# Mutating a minibinder against a Rhodosorus marinus protein

The target is a phosphoribosyltransferase domain-containing protein from Rhodosorus marinus.

Target sequence: MGKAVMSGIESCFVGCGVWHGKERGGLSVRRRRVVAVRSELGERTGKKASFGEGRRTEKVSGEDADEREDCGWDKVEELVDVLVEKLSGKKIDVVLGITRGGMVPAVLMCEKMKLRNLMSATVMFYTDSGSRFYGLTHPSFLHFPEDQLIEGRNVLIVDDVWDTGRTARSVRERVIRAGGEPSVAVLHFKPYRNQFEDGPDFFAETTDSWIMYAWEPSPDGSPDESS

Starting binder: SYYEEKMEAIREFGEGYDRAVEELEQQFVEALMEFLEARRRYRGDSEKIRAAEEEFLRKLKRIDEGLARLEQAARELLAQ

Predicted structure:
Amino acid sequence: MGKAVMSGIESCFVGCGVWHGKERGGLSVRRRRVVAVRSELGERTGKKASFGEGRRTEKVSGEDADEREDCGWDKVEELVDVLVEKLSGKKIDVVLGITRGGMVPAVLMCEKMKLRNLMSATVMFYTDSGSRFYGLTHPSFLHFPEDQLIEGRNVLIVDDVWDTGRTARSVRERVIRAGGEPSVAVLHFKPYRNQFEDGPDFFAETTDSWIMYAWEPSPDGSPDESS
Amino acid sequence: SYYEEKMEAIREFGEGYDRAVEELEQQFVEALMEFLEARRRYRGDSEKIRAAEEEFLRKLKRIDEGLARLEQAARELLAQ
């Protein structure tokens, strides 16, 4: 019985109250503020030098040709095993999955590593045409654990892919603000699309292909989930 | 004032939108946990695992359709 998974998920829902406003009769009105923040734009120079440990599968047939790569459940478990091996001996107090896709490897890692404290974070970026950031993205957390659940702890942030890096870095910064010690682990790292000097602390493999994960089917045969 | 009324309408839509997205994400996590438990329970039985995966993917399709409708509604509101 996946008790640790259930416990962590329920903890995340309790922690969501800050963003949820609760339907308990007391109205909690949340307003989105338009904030001009340019730090997320970083340089787009193609620098790919700063990132952590991972299997450097430089080129897999098809990835260099912009082909779609299917990542089924057996492959996902293999990649999770790579991450678990890389994390052996690391102190992890909390696993924080980035919804939705990050929850898959997060749950599997908790099961394989016997970690009982699983939480989730939901991040959205607002790029609407005039009320936010001159068209820039601004992260907003629809769900994030209460700071007291993060403070002073080693937090492993888990996502399925580090593409531009914006989501994972935003979650990392949020964990730091809560007083936690973050590390980032992903199944796939795309170094050629990374928009920052750094990258994930751990990755199972690199790719430049469009990845179709087992939880992201495309019935129309598109090359990716959004063409 | 005009500015305040516009910001209030955007805020109200945004709160409803955020709640709906959170509910759909909750459904995703629940469906995922059900599938992973079934996959573990039926280890070695490829037919039962395939059936559980099909159920999971059906739930995901409905969730994705819900998200797509929400995104379209948001685009239409903000384009006005």

All structures and changes in binding are predictions, not measurements.

1. Do the binder mutations G14N and M33L help or hurt? Neither, by prediction, so the starting binder remains the baseline. Position 14 has no lasting contact with either side chain. At 33, leucine trades methionine's contacts with target V5 and M6 for one with V107, plausibly an even exchange of hydrophobic packing.

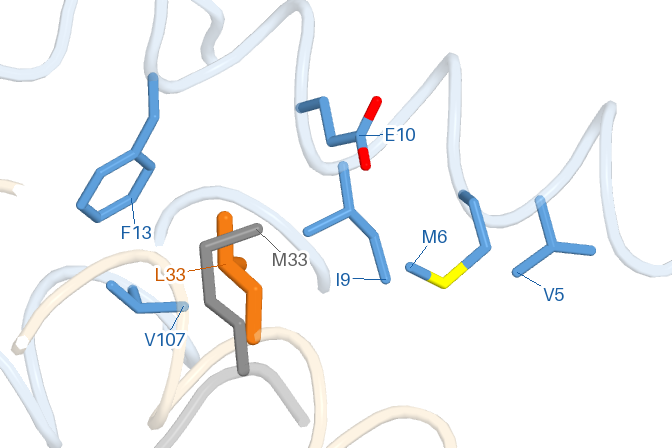
M33L (old side chain gray, new orange) with target V5, M6 and V107 (blue). The close-ups each come from a single predicted structure, whose polar contacts are dashed; some don't hold up in repeat predictions, and the text doesn't count them.

2. Should we expect R11Y and G14D to leave binding intact, or change it? The prediction leaves it intact, and the baseline stands. Position 11 stays out of the interface. D14 only grazes target R24, forming no salt bridge despite their opposite charges.

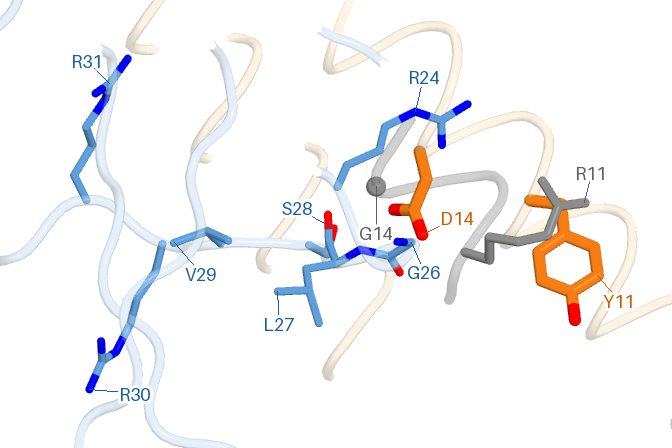
G14D and R11Y with target R24, R30 and R31.

3. How does the design with Q26H and F56L compare with the baseline? Its predicted affinity is a close match, and it is set aside. H26 rests against target F13 as glutamine did. The smaller L56 keeps target W73 but loses W215, apparently a tolerable loss here.

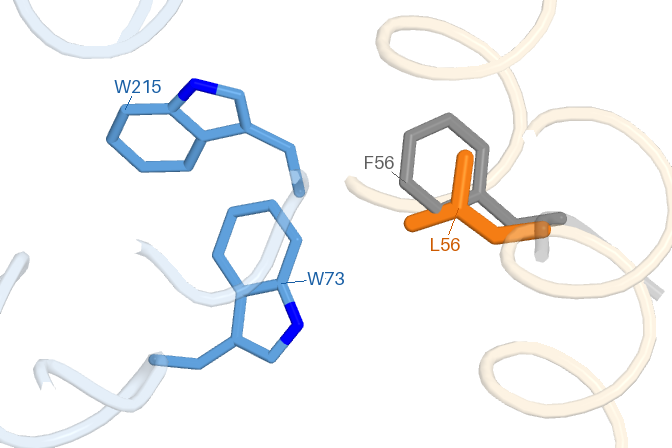
F56L with target W73 and W215.

4. If M33L and L67F are made, does binding suffer? No, it is predicted to improve, and this design becomes the baseline. L33 keeps target M6 but loses V5. On the second helix, F67 lies against target R100, which leucine only brushed; an aromatic ring can suit arginine's flat, charged group. The binder also resettles: its Y17 reaches target L142 and its E25 hydrogen-bonds to target S120, while its F28 leaves R100. Neither mutation can take sole credit.

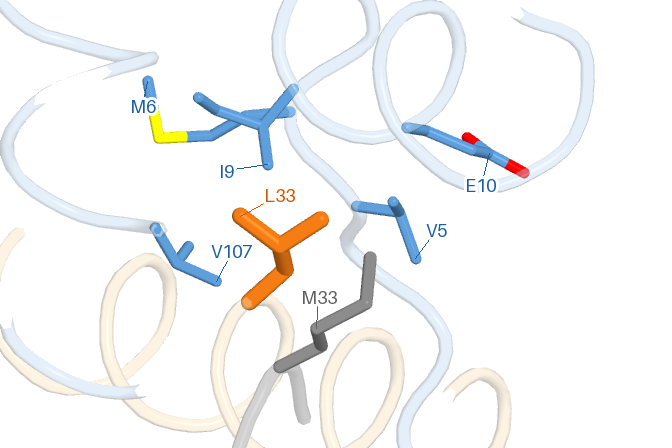
M33L with target V5, M6 and V107.

5. Are D18S and E25A favourable changes? Yes, the predicted gain is large, and both join the baseline. D18 only skimmed target L142, whereas S18 hydrogen-bonds to H143 on the same strand. A25 gives up packing with target F13 and the hydrogen bond to S120, making just light contact with T99 and S120. Binder V21, E22 and F28 gain contacts with target T122, H143 and R100, respectively. Smaller, uncharged side chains may let the first helix seat more closely, though their separate contributions are unknown.

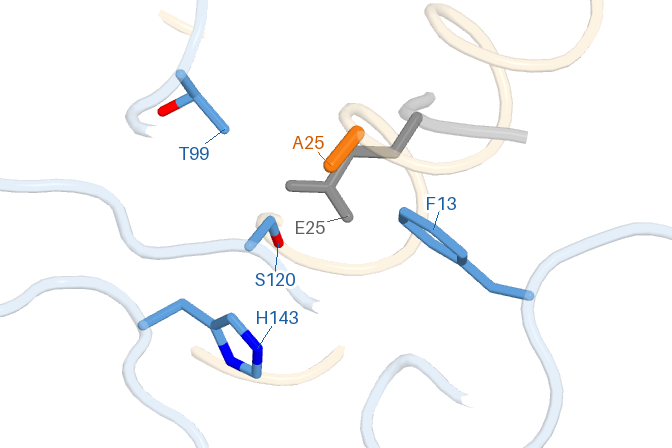
E25A with target F13, T99, S120 and H143.

6. Do E12R, Y17I and L60A help or hurt? They help predicted binding, and all three enter the baseline. Their own contacts do not explain why: position 12 has none before or after, I17 loosens the hold on target L142, and A60 loses target W215. The benefit may come from repositioning, as binder F56 gains target W215 and binder E71 gains target M124, although F28 again leaves target R100.

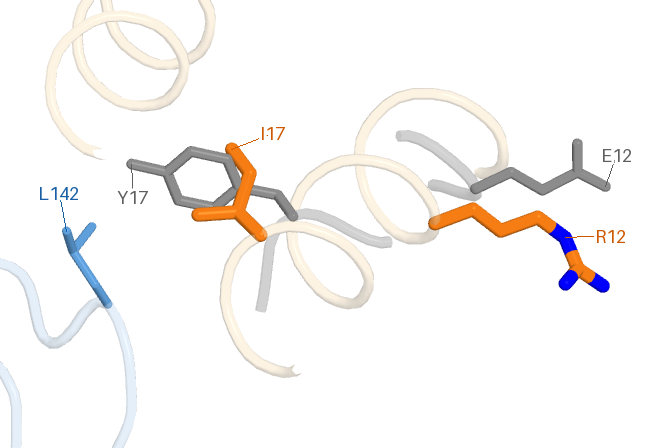
Y17I and E12R with target L142.

7. Should E23L, F56W and E71H preserve binding, or alter it? They alter it for the worse in the prediction, and are dropped. Position 23 stays off the target, W56 retains target W73 and W215, and H71 retains target M124 and L142. Binder F28 regains target R100, but binder R75 loses its hydrogen bond to the backbone of target F125. Extra bulk at 56 or the lost charge at 71 might displace the second helix.

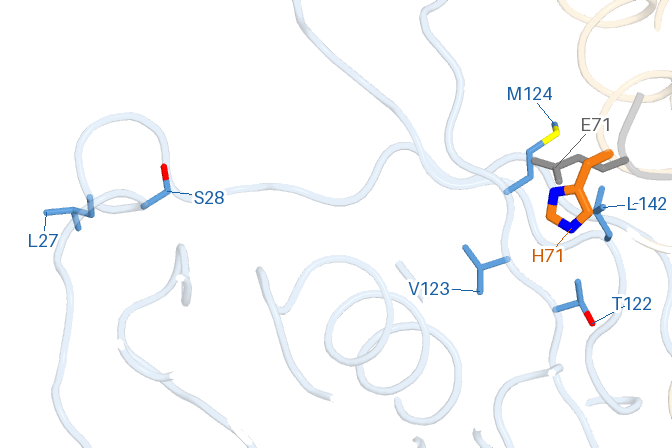
E71H with target M124 and L142.

8. How does the design with M7Q, E22L and F35V measure up? It roughly equals the baseline in modelled affinity and does not replace it. Position 7 remains out of contact, L22 keeps target H143 but not M1, and V35 still meets target W73, suggesting that a ring is unnecessary there. Among other rearrangements, binder E53 exchanges its hydrogen bond to W73 for packing.

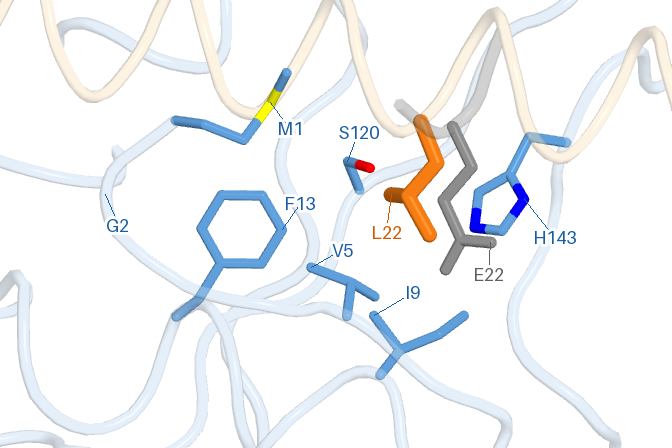
E22L with target M1 and H143.

9. Would binding suffer with A25Q and E53L? Yes, the predicted loss is large, so the baseline stays. Q25 presses against target T99 and M103, where alanine only brushed T99 and S120. L53 cannot make glutamate's hydrogen bond to target W73 and scarcely reaches it or A214. Binder V21 and F67 also lose target L142 and T99, respectively. A longer side chain at 25 may wedge the binder away, which fits design 5, but E53L could share the blame.

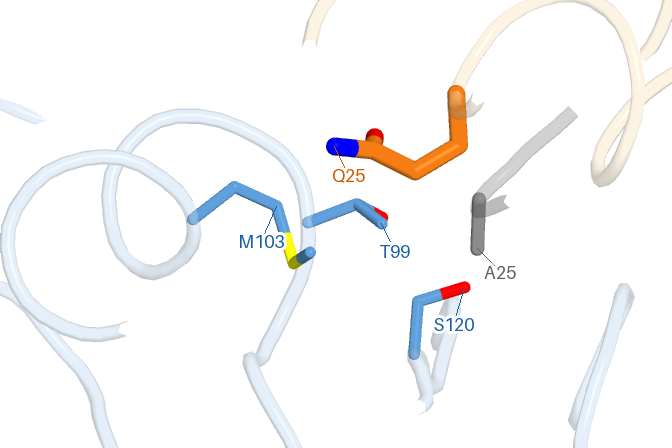
A25Q with target T99, M103 and S120.

10. Are R19L and R69Y favourable for binding? They are computed to be neutral and are not kept. Neither the arginines nor their replacements engage the target consistently, so the added hydrophobic surface finds no partner.

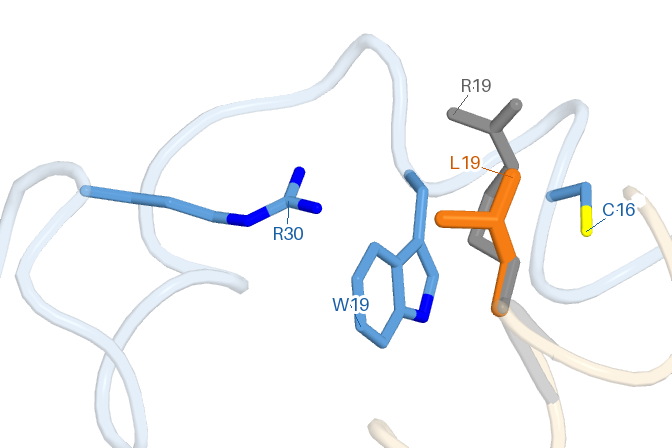
R19L, with the old binder laid onto the new pose, and target C16, W19 and R30.

11. Do E22L, E23G and L70M help or hurt? Neither: predicted binding is similar, and the baseline holds. L22 again keeps target H143 and loses M1, so glutamate's charge seems dispensable. Position 23 still has no partner, and M70 gains only a glancing contact with target L142.

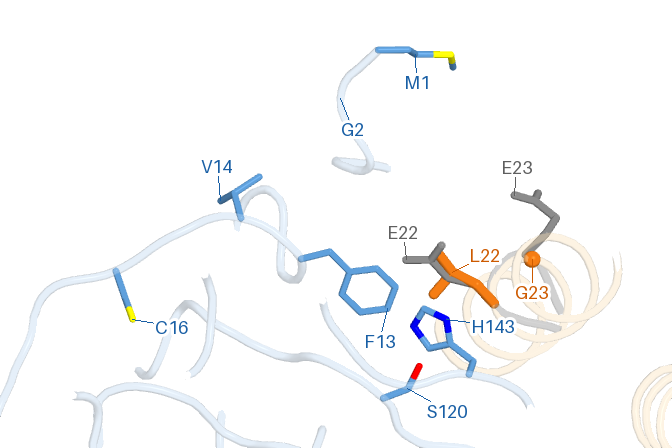
E22L and E23G with target M1, F13 and H143.

12. Should we expect D64E and R69K to change binding, or leave it intact? It is expected to stay intact, with no change of baseline. E64 packs less against target R100 than aspartate did but preserves the salt bridge, and binder E71 gains one to the same arginine. Either acid seems to serve at 64. Position 69 remains outside the interface.

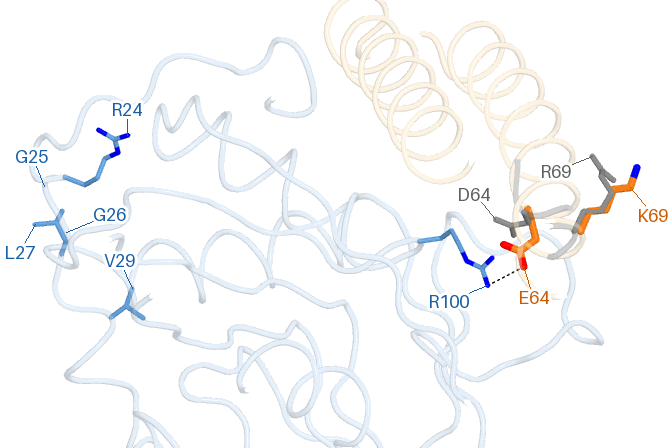
D64E and R69K with target R24, L27 and R100.

13. How does the design with E23K and F67L compare with the baseline? It is about level in predicted affinity and is not adopted. Position 23 stays free of the target. L67 holds target R100 but gives up T99 and T122. The ring thus appears optional in this setting, a caution against crediting it alone for design 4.

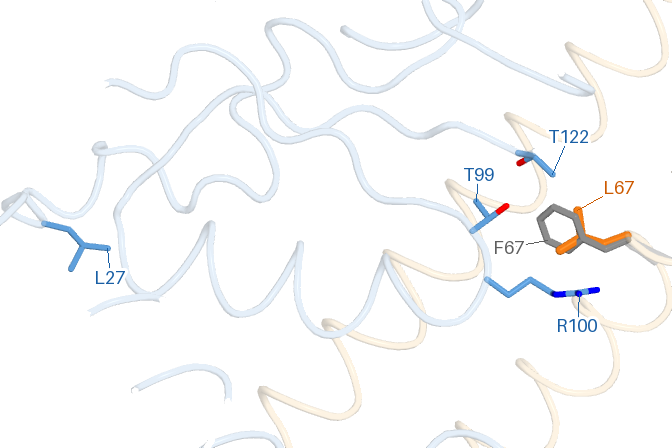
F67L with target T99, R100 and T122.

14. If R19T and Q26L are made, does binding suffer? No, modelled binding holds steady, as does the baseline. Position 19 has no stable contact either way. Q26 only skirted target F13 and V14, and leucine merely brushes F13, probably too little burial to matter.

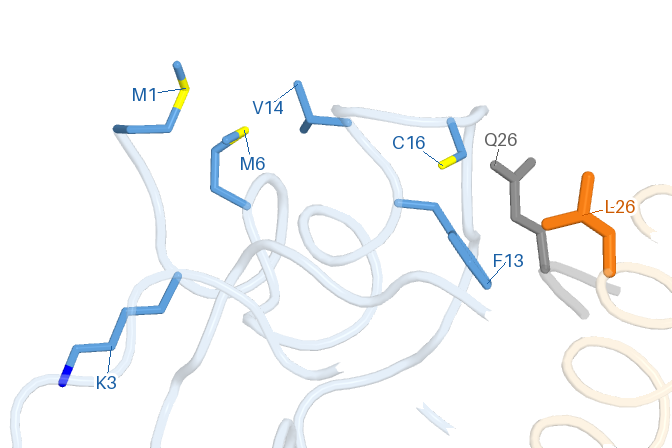
Q26L with target F13 and V14.

15. Are V29A and F35D favourable changes? No, they are predicted to be unfavourable and are discarded. V29 sat against target V107, whereas alanine hardly reaches it or M103. D35 loses most of phenylalanine's contact with target W73. Binder R39 also loses its salt bridges to target D74 and E77, and binder F67 leaves target T122. Reduced hydrophobic packing and a new negative charge near the target's acids are both plausible causes.

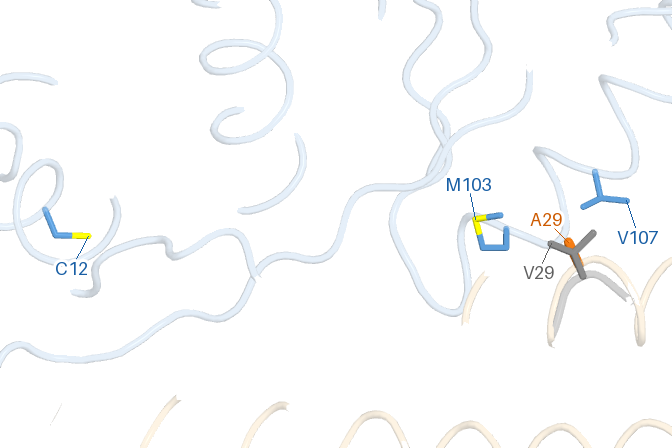
V29A with target M103 and V107.

16. Do E30Y and R69W help or hurt? Neither, according to the prediction, and the baseline remains. Like the charged residues they replace, both aromatics lack a lasting contact with the target.

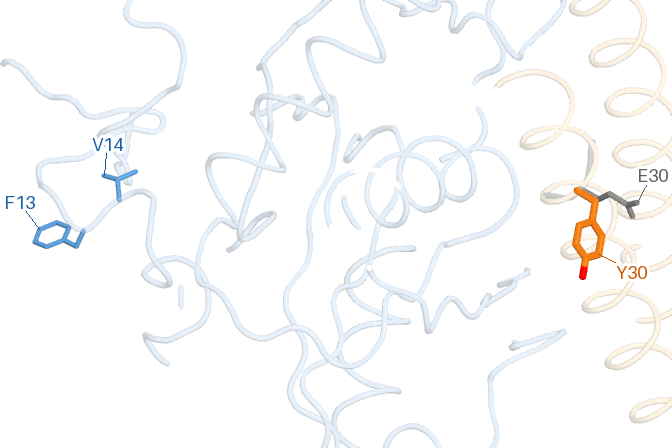
E30Y with target F13 and V14.

17. Should E23Q and L78E leave binding intact, or change it? Computed binding stays intact, and they are not carried forward. Position 23 again has no contact. E78 lies against target Y126 as leucine did, perhaps through its nonpolar stem, although binder A74 loses target M124.

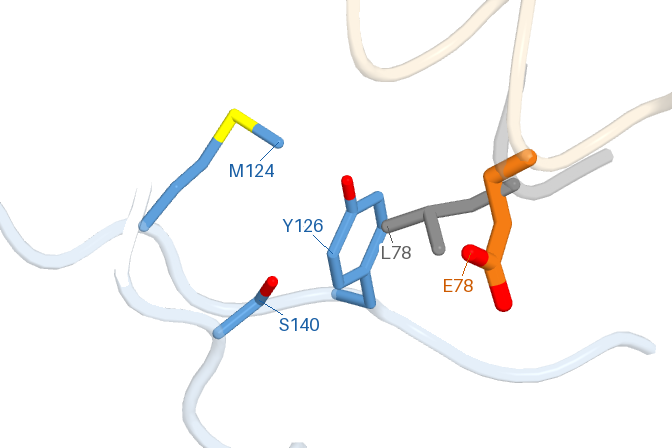
L78E with target M124, Y126 and S140.

The best overall is design 6, predicted to bind far better than the start, with a confidently modelled interface. It carries E12R, Y17I, D18S, E25A, M33L, L60A and L67F.

Final binder: SYYEEKMEAIRRFGEGISRAVEELAQQFVEALLEFLEARRRYRGDSEKIRAAEEEFLRKAKRIDEGFARLEQAARELLAQ

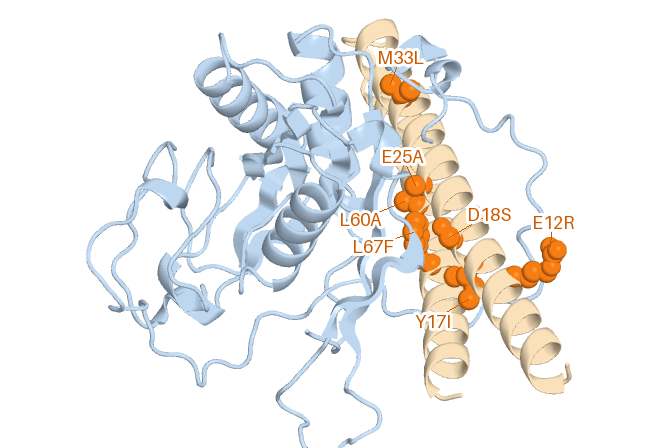
The final complex, with the target pale blue, the binder pale orange and side chains that differ from the start as orange spheres.

The predictions favour a hydrophobic face on the binder's first helix: F28, V29, L32, L33 and L36 cover target M103, V104, V107 and L108. Binder F35, F56 and L57 meet the target tryptophans W73 and W215. Polar contacts border this core, pairing binder R39 with target D74 and E77, R40 with target E111, E53 with target W73, and an acid at 64 with target R100.

Toward the target's strands, they favour a small hydrogen-bonding residue at binder position 18, alanine at 25, and hydrophobic side chains at 21 and 67. Binder E71 and R75 cover target M124, with R75 also bonding to the F125 backbone.

They argue against a long side chain at 25, shrinking 29, an acid at 35, leucine at 53, and tryptophan at 56 with histidine at 71, although each warning comes from combined mutations. Changes at 19, 23, 30 and 69, outside the interface, offer little predicted benefit.